Reading a nanobody interface with an HmuY-like protein

The starting design is a 122-residue nanobody modelled against a heme-binding HmuY-like protein from Dyadobacter.

Target: MISQSIILNLLGLSLLGAPLPSDNPQNVAAEEKLIRDLDARQGSFTYFDLDKGEIVADSSENHWDIAFSKTRIVLNGGIHGSGSVQGQVLPTSFEALRQVPTDGFKSDTDTSAAIPYGSGNGWYTYDMRFHAIVALPDRSIIVKTTEGRYVKIQIKSYYKGAPEDIPSEESSFYTFRYSSADAEGHF

Starting nanobody: QVQLVESGGGLVQAGGSLRLSCAASGSISSFLSLGWYRQAPGKQRELVAVIYSTGTTTYADSVEGRSTISSDNAKNTVYLQLSSLKPEDTAVYYCNAYELTKRRRSRLYDYWGQGTQVTVSS

The predicted pose of the binder on its target:
Amino acid sequence: MISQSIILNLLGLSLLGAPLPSDNPQNVAAEEKLIRDLDARQGSFTYFDLDKGEIVADSSENHWDIAFSKTRIVLNGGIHGSGSVQGQVLPTSFEALRQVPTDGFKSDTDTSAAIPYGSGNGWYTYDMRFHAIVALPDRSIIVKTTEGRYVKIQIKSYYKGAPEDIPSEESSFYTFRYSSADAEGHF
Amino acid sequence: QVQLVESGGGLVQAGGSLRLSCAASGSISSFLSLGWYRQAPGKQRELVAVIYSTGTTTYADSVEGRSTISSDNAKNTVYLQLSSLKPEDTAVYYCNAYELTKRRRSRLYDYWGQGTQVTVSS
């Protein structure tokens, strides 16, 4: 049975006349997803598909978007793959990031990383007193995936179980959340 | 519990300079980061500059090349020098600090000042 809200939506569209060019299934922002304890301890990368929300065992399948190895995060583009994934790190919290930026997206190169490596340069800083990798709550990663969606990402923890007391013995386990922008670029 | 107090805001002509100061009630040598954020009317708070305990600094693109963040551990103060000021720099500027601690409630604390108004006139 078609609800009253569906009828109201159709009337709203007809009042605008010709269909808007941005009216498609991406107008509804995707729900936030949480990934727990992604294992990045190996000397090789753990590959992840942000559109499907799953680890990619064979990176040659070329649908992975983002990959993790210890503190390093790389994208499927530039020197790391042919997927044309671009990204950047914004000095904005996950909650405060409401709009896809109009510039600043880049691919990984020999001399430049889309997700900068090193303490204070990207998503984390190193606390020298406690020897801890601290995910920065005022930093968000944003990527354009292989499927052309814009996704914002917050790294919440670098330690297995996302403990409050860090460092813990089992480092290089990523817990992160992400969500996709709608067709207008709103989160 | 650390308190942060900003000073040095005010009216300035476009092209001018200001130095903002943020005095902490305790030692700043234990902070993970110290920084400045700003919020213009009707806009979200945004990062201006941050200095981390490692010495690394980060600047927003809009102020890079015309701002300098620094700290004085002896005075427990962090500074933001702004130059070549533009009307779009008009905002309330907030001092911020992050500290990793072993307190029972939270392992990462953030502290915020009350803000200081900067107004850039043309």

Numbering runs sequentially along each chain, without an antibody scheme. All structures and outcomes here are computed, and none has been checked by experiment.

The nanobody's CDR1 Leu32 rests on target strand residues Thr125, Asp127 and Val134. CDR2 meets the target's Ser119, Gly120 and Arg139, while CDR3 reaches its Phe130, Pro137, Asp165 and Ile166. Each candidate is compared with the working design, the best so far. Mutations are always in the nanobody.

How does Y98R/K102R/S106L, all in CDR3, compare with the start?

Result: It is predicted to bind more tightly and becomes the working design. Ser106 had no stable contact, whereas Leu106 lies against the target's Phe130 and Ile166 and forms a backbone hydrogen bond with Ile166. Arg98 keeps tyrosine's contact with target Pro137 and adds a salt bridge to Asp138. Arg102 gives up lysine's bonds to target Asp165 and Ile166. Covering the hydrophobic patch plausibly helps, but the pose also shifts, and no mutation is isolated.

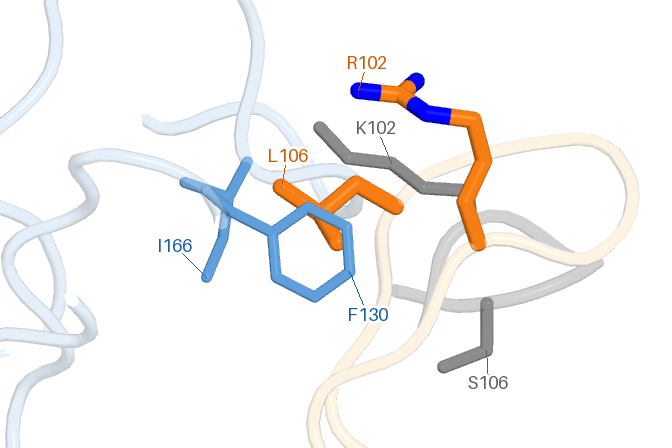
S106L and K102R beside target Phe130 and Ile166, with the old binder overlaid on the new pose, old side chains gray, new ones orange and target residues blue. Only one of the repeated predictions is pictured each time, with dashes for its possible hydrogen bonds; a bond that most other predictions lack is treated as absent in the text.

What follows from V50N/L106V, in CDR2 and CDR3?

Result: Predicted binding is weaker. Val106 still touches the target's Phe130 and Ile166, but its backbone bonds to Asp165 instead of Ile166. Asn50 loses valine's faint contact with target Asp138. The shorter side chain at 106 may fit less well.

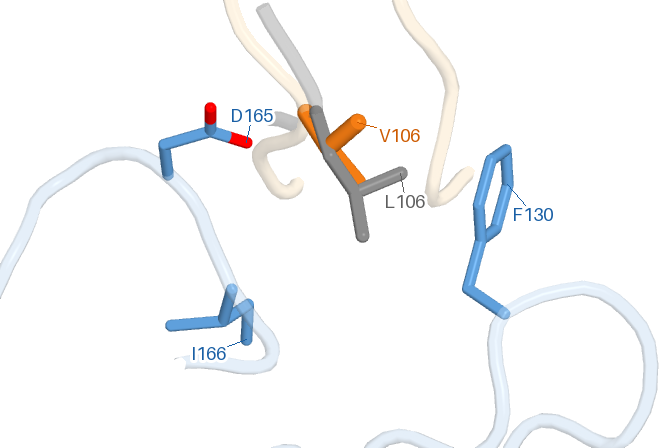
L106V with target Phe130, Asp165 and Ile166.

How does L32I/V50E/L106F, spanning all three CDRs, fare?

Result: This candidate is predicted to bind much more weakly. It has no reliable pose, so explanations are tentative. Glu50 could put a negative charge near the target's Asp138, while Ile32 and Phe106 reshape side chains that sat on hydrophobic surfaces.

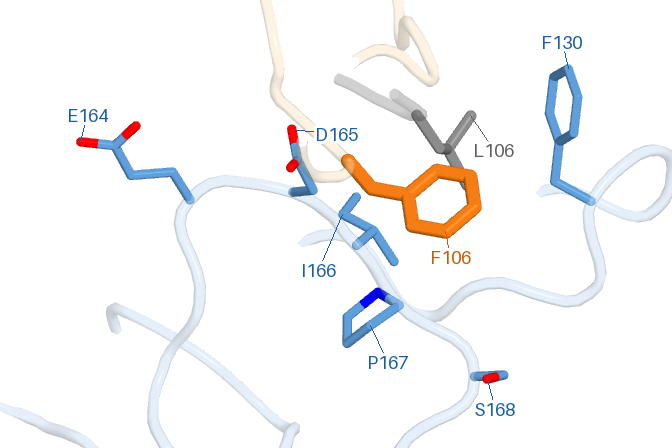
L106F overlaid on the earlier pose, near target Phe130, Ile166 and Pro167.

What does Y52F/T54N/T56V do in CDR2?

Result: The model predicts much tighter binding, making this the working design. Phe52 gives up tyrosine's hydrogen bonds to the target's Asp138 and Arg139, keeps Leu136, and gains Gly120 and Thr125. Both threonines only grazed the target. Now Asn54 hydrogen-bonds to the backbone of its Ser119, and Val56 rests on Gly120, where the lack of a side chain allows close approach. A snugger fit may outweigh the lost bonds, though the mutations share the credit.

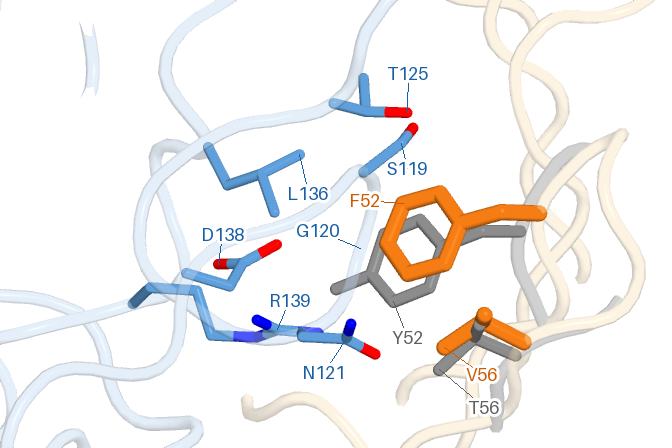
Y52F and T56V among target Gly120, Thr125, Leu136, Asp138 and Arg139.

What happens with N54Y/R98P/R105H, in CDR2 and CDR3?

Result: Binding is expected to be far weaker, and the model cannot place the nanobody with confidence. The mutations replace the asparagine that bonded to target Ser119 and the arginines paired with Asp138 and Asp165. Proline also constrains the backbone and could distort the base of CDR3.

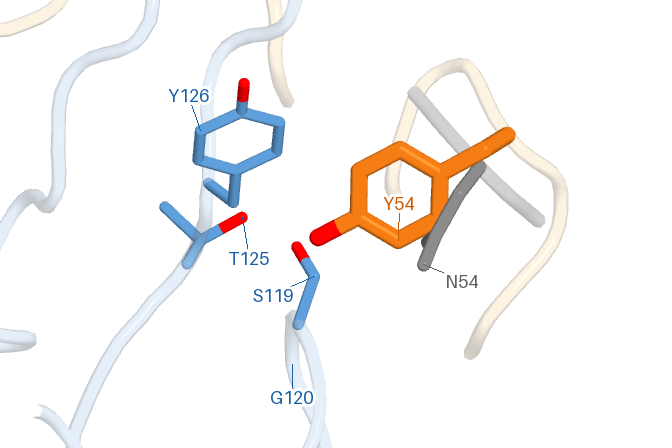
N54Y overlaid on the earlier pose, near target Ser119, Gly120 and Thr125.

What is the effect of L32F/L106F, in CDR1 and CDR3?

Result: The pair is predicted to bind much more weakly. Phe32 trades the target's Asp127 for Leu136. Phe106 spreads onto Ala132, Val134, Asp165 and Pro167 but loses Phe130 and the backbone bond to Ile166. The nanobody's Arg105 and Arg107 also lose their salt bridges to Asp165, suggesting that the extra bulk displaces CDR3.

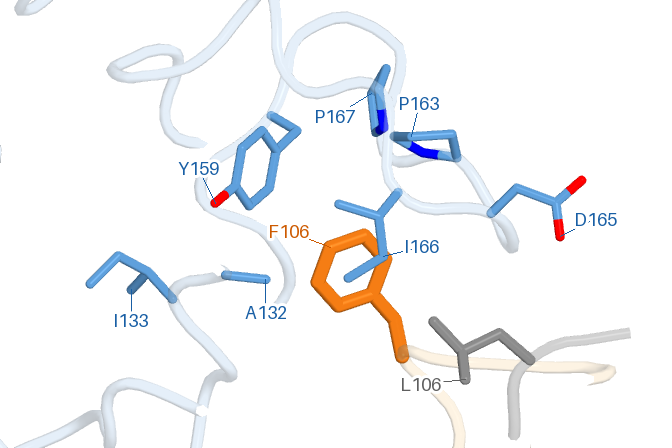
L106F near target Ala132, Asp165, Ile166 and Pro167, with the old binder overlaid on the new pose.

Where does S33Y/T57K, in CDR1 and CDR2, lead?

Result: Tighter binding is predicted, and both mutations enter the working design. Ser33 made no lasting contact, but Tyr33 reaches the target's hydrophobic Leu136. Framework Leu47 also regains contact with target Pro91. Neither residue at 57 engages the target, so the tyrosine is the likelier contributor, although it is not tested alone.

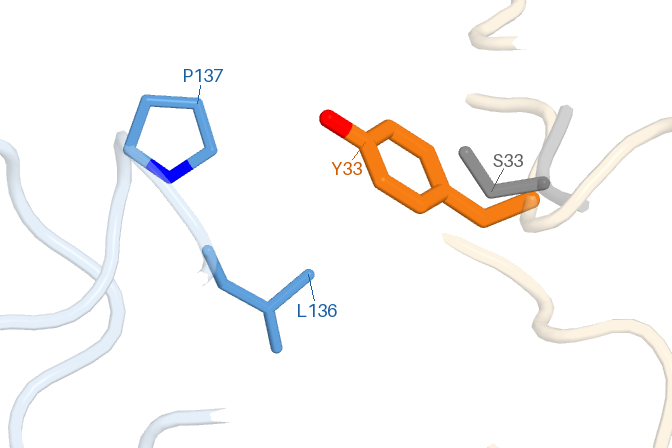
S33Y beside target Leu136 and Pro137.

How does CDR3 respond to L100D/L108F?

Result: Predicted binding weakens sharply, and no dependable pose emerges. Leu100 lay against the target's Asp127 and Phe130, where aspartate would probably meet charge repulsion and cover the ring poorly. Phe108 may also be too large for leucine's place against target Val134.

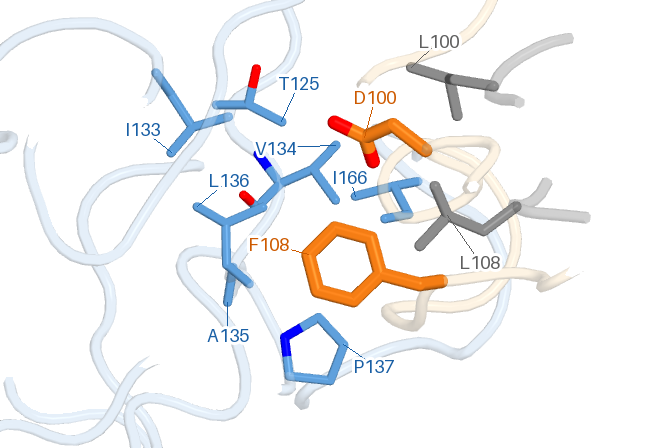
L100D and L108F overlaid on the earlier pose, near target Val134, Pro137 and Ile166.

What comes of L32Y/Y33W/L100I, in CDR1 and CDR3?

Result: The candidate is predicted to bind far more weakly, with its placement unresolved. Larger neighboring rings might crowd the target surface around Thr125, Val134 and Leu136 that Leu32 and Tyr33 covered. Ile100 also changes the shape presented to target Phe130.

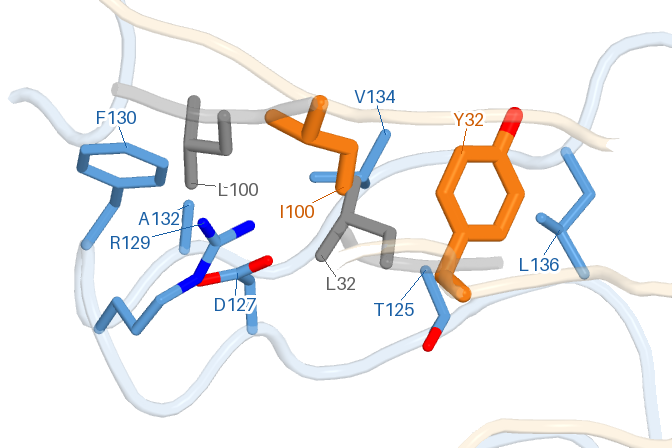
L100I and L32Y with target Thr125, Asp127, Phe130 and Val134.

How does F52L/R102L, in CDR2 and CDR3, compare?

Result: It is expected to bind more weakly. Leu52 keeps the target's Gly120 and Leu136 but loses Thr125 and Arg139, and the nanobody's Leu108 leaves Val134. Leu102 sits against target Phe130, which arginine only brushed, evidently without compensating. The site at 52 seems to suit a broad ring.

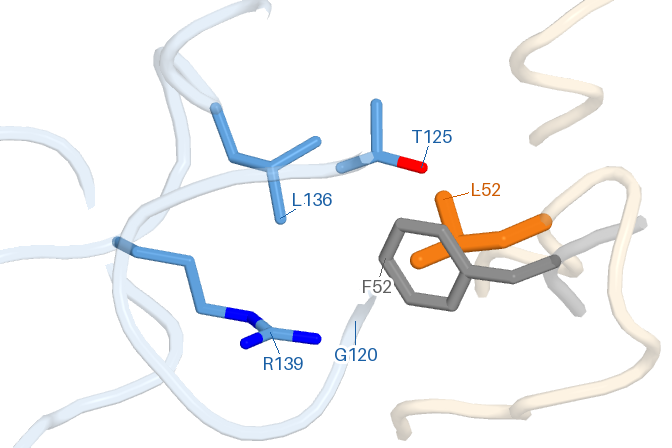
F52L with target Gly120, Thr125, Leu136 and Arg139.

What does Y33V/T101G/R107Y, in CDR1 and CDR3, bring?

Result: Predicted binding is about unchanged, so the working design stays. Val33 loses the target's Leu136, Gly101 drops a faint contact with Phe130, and Tyr107 exchanges the Asp165 salt bridge for a light touch on Val134. The pose shifts, letting nanobody Arg98 pair with Asp138 and Leu100 reach Val134. These gains may offset the losses, so neither Tyr33 nor Arg107 appears indispensable.

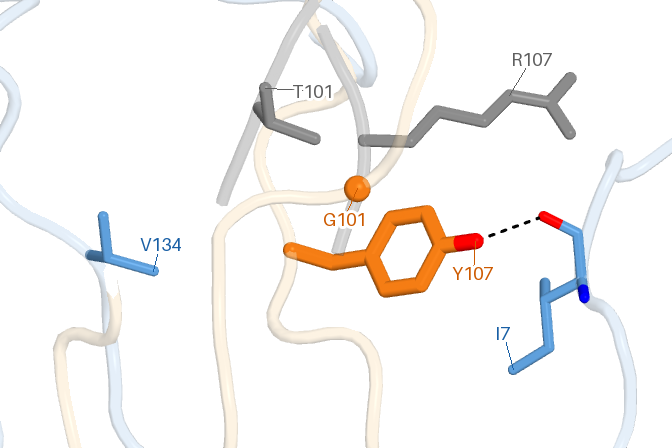
R107Y and T101G with target Ile7 and Val134, the old binder overlaid on the new pose.

What happens under L32I/L100I/L108V, in CDR1 and CDR3?

Result: Weaker binding is predicted. Ile32 retains the target's Thr125 but loses Asp127 and Val134. Ile100 keeps leucine's contacts and adds Ile166, while Val108 stays on Val134. The visible loss is at 32, where branching nearer the backbone may spoil the fit.

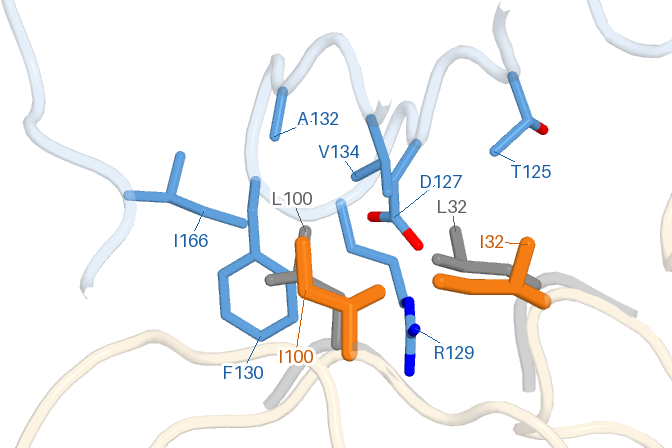
L100I and L32I with target Thr125, Asp127, Phe130, Val134 and Ile166.

How does Y33F/L106F, in CDR1 and CDR3, turn out?

Result: Binding is predicted to be much weaker. Phe33 preserves the contact with target Leu136. Phe106 touches Phe130, Ile166 and Pro167 but lacks the backbone bond to Ile166, and nanobody Arg107 lies less closely against Asp165. Every candidate carrying L106F fares much worse, which implicates it, although it never appears alone.

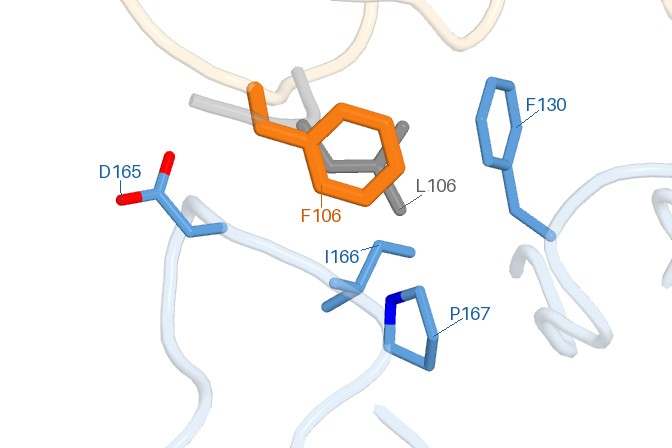
L106F with target Phe130, Asp165, Ile166 and Pro167.

What is the outcome of F31I/Y33S/T101V, in CDR1 and CDR3?

Result: This combination is predicted to bind more weakly. Returning to Ser33 removes the contact with target Leu136, and nanobody Leu47 and Phe52 lose Pro91 and Arg139, respectively. Ile31 only skims target Arg129, and Val101 makes no lasting contact. This fits a helpful role for Tyr33 without proving it.

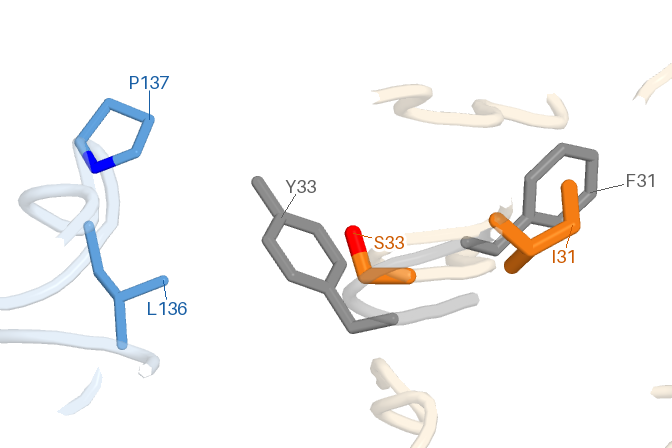
Y33S and F31I with target Leu136 and Pro137.

What does Y59F/L106D/R107K, in CDR2 and CDR3, produce?

Result: The prediction is for far weaker binding, with no trustworthy pose. Asp106 would bring a negative charge to the target's hydrophobic Phe130 and Ile166, close to acidic Asp165, making it the likeliest cause. Lys107 retains a positive charge, and Tyr59 had only grazed target Pro91.

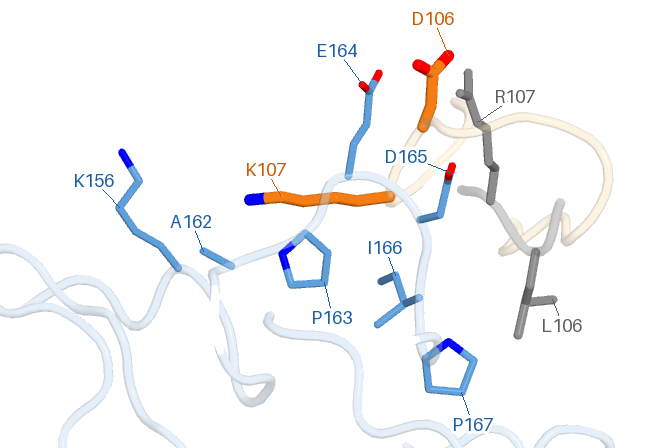
L106D and R107K overlaid on the earlier pose, near target Glu164, Asp165 and Ile166.

The best design overall carries S33Y/Y52F/T54N/T56V/T57K/Y98R/K102R/S106L. It is predicted to bind much more tightly than the start, with a confidently modelled interface.

Final nanobody: QVQLVESGGGLVQAGGSLRLSCAASGSISSFLYLGWYRQAPGKQRELVAVIFSNGVKTYADSVEGRSTISSDNAKNTVYLQLSSLKPEDTAVYYCNARELTRRRRLRLYDYWGQGTQVTVSS

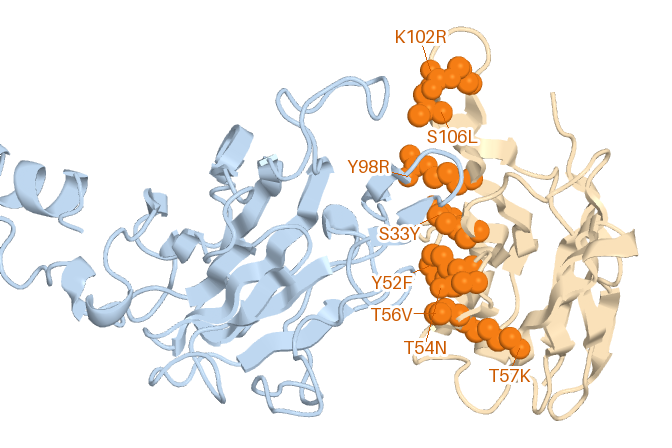
The final complex, with the target pale blue, the nanobody pale orange and side chains that differ from the start as orange spheres.

Against this target, the predictions favor well-fitted hydrophobic side chains. Leucine suits nanobody position 106, against the target's Phe130 and Ile166, where it also keeps a backbone hydrogen bond. Leucines likewise suit 32, over Thr125, Asp127 and Val134; 100, against Asp127 and Phe130; and 108, on Val134. Phe52 and, less certainly, Tyr33 supply rings for target Leu136, while Val56 covers Gly120.

Polar groups complete the modelled interface. Nanobody Asn54 bonds to the target's Ser119 backbone, Tyr37 to Asp138 and Thr58 to Arg139, while Arg105 and Arg107 pair with Asp165. Arg98 lies on Pro137, but its salt bridge to Asp138 comes and goes.

The predictions disfavor acidic residues at 50, 100 and 106, aromatic rings at 32 and 106, and smaller side chains at 52 and 106. Each of these lessons is inferred from mutations made in combination.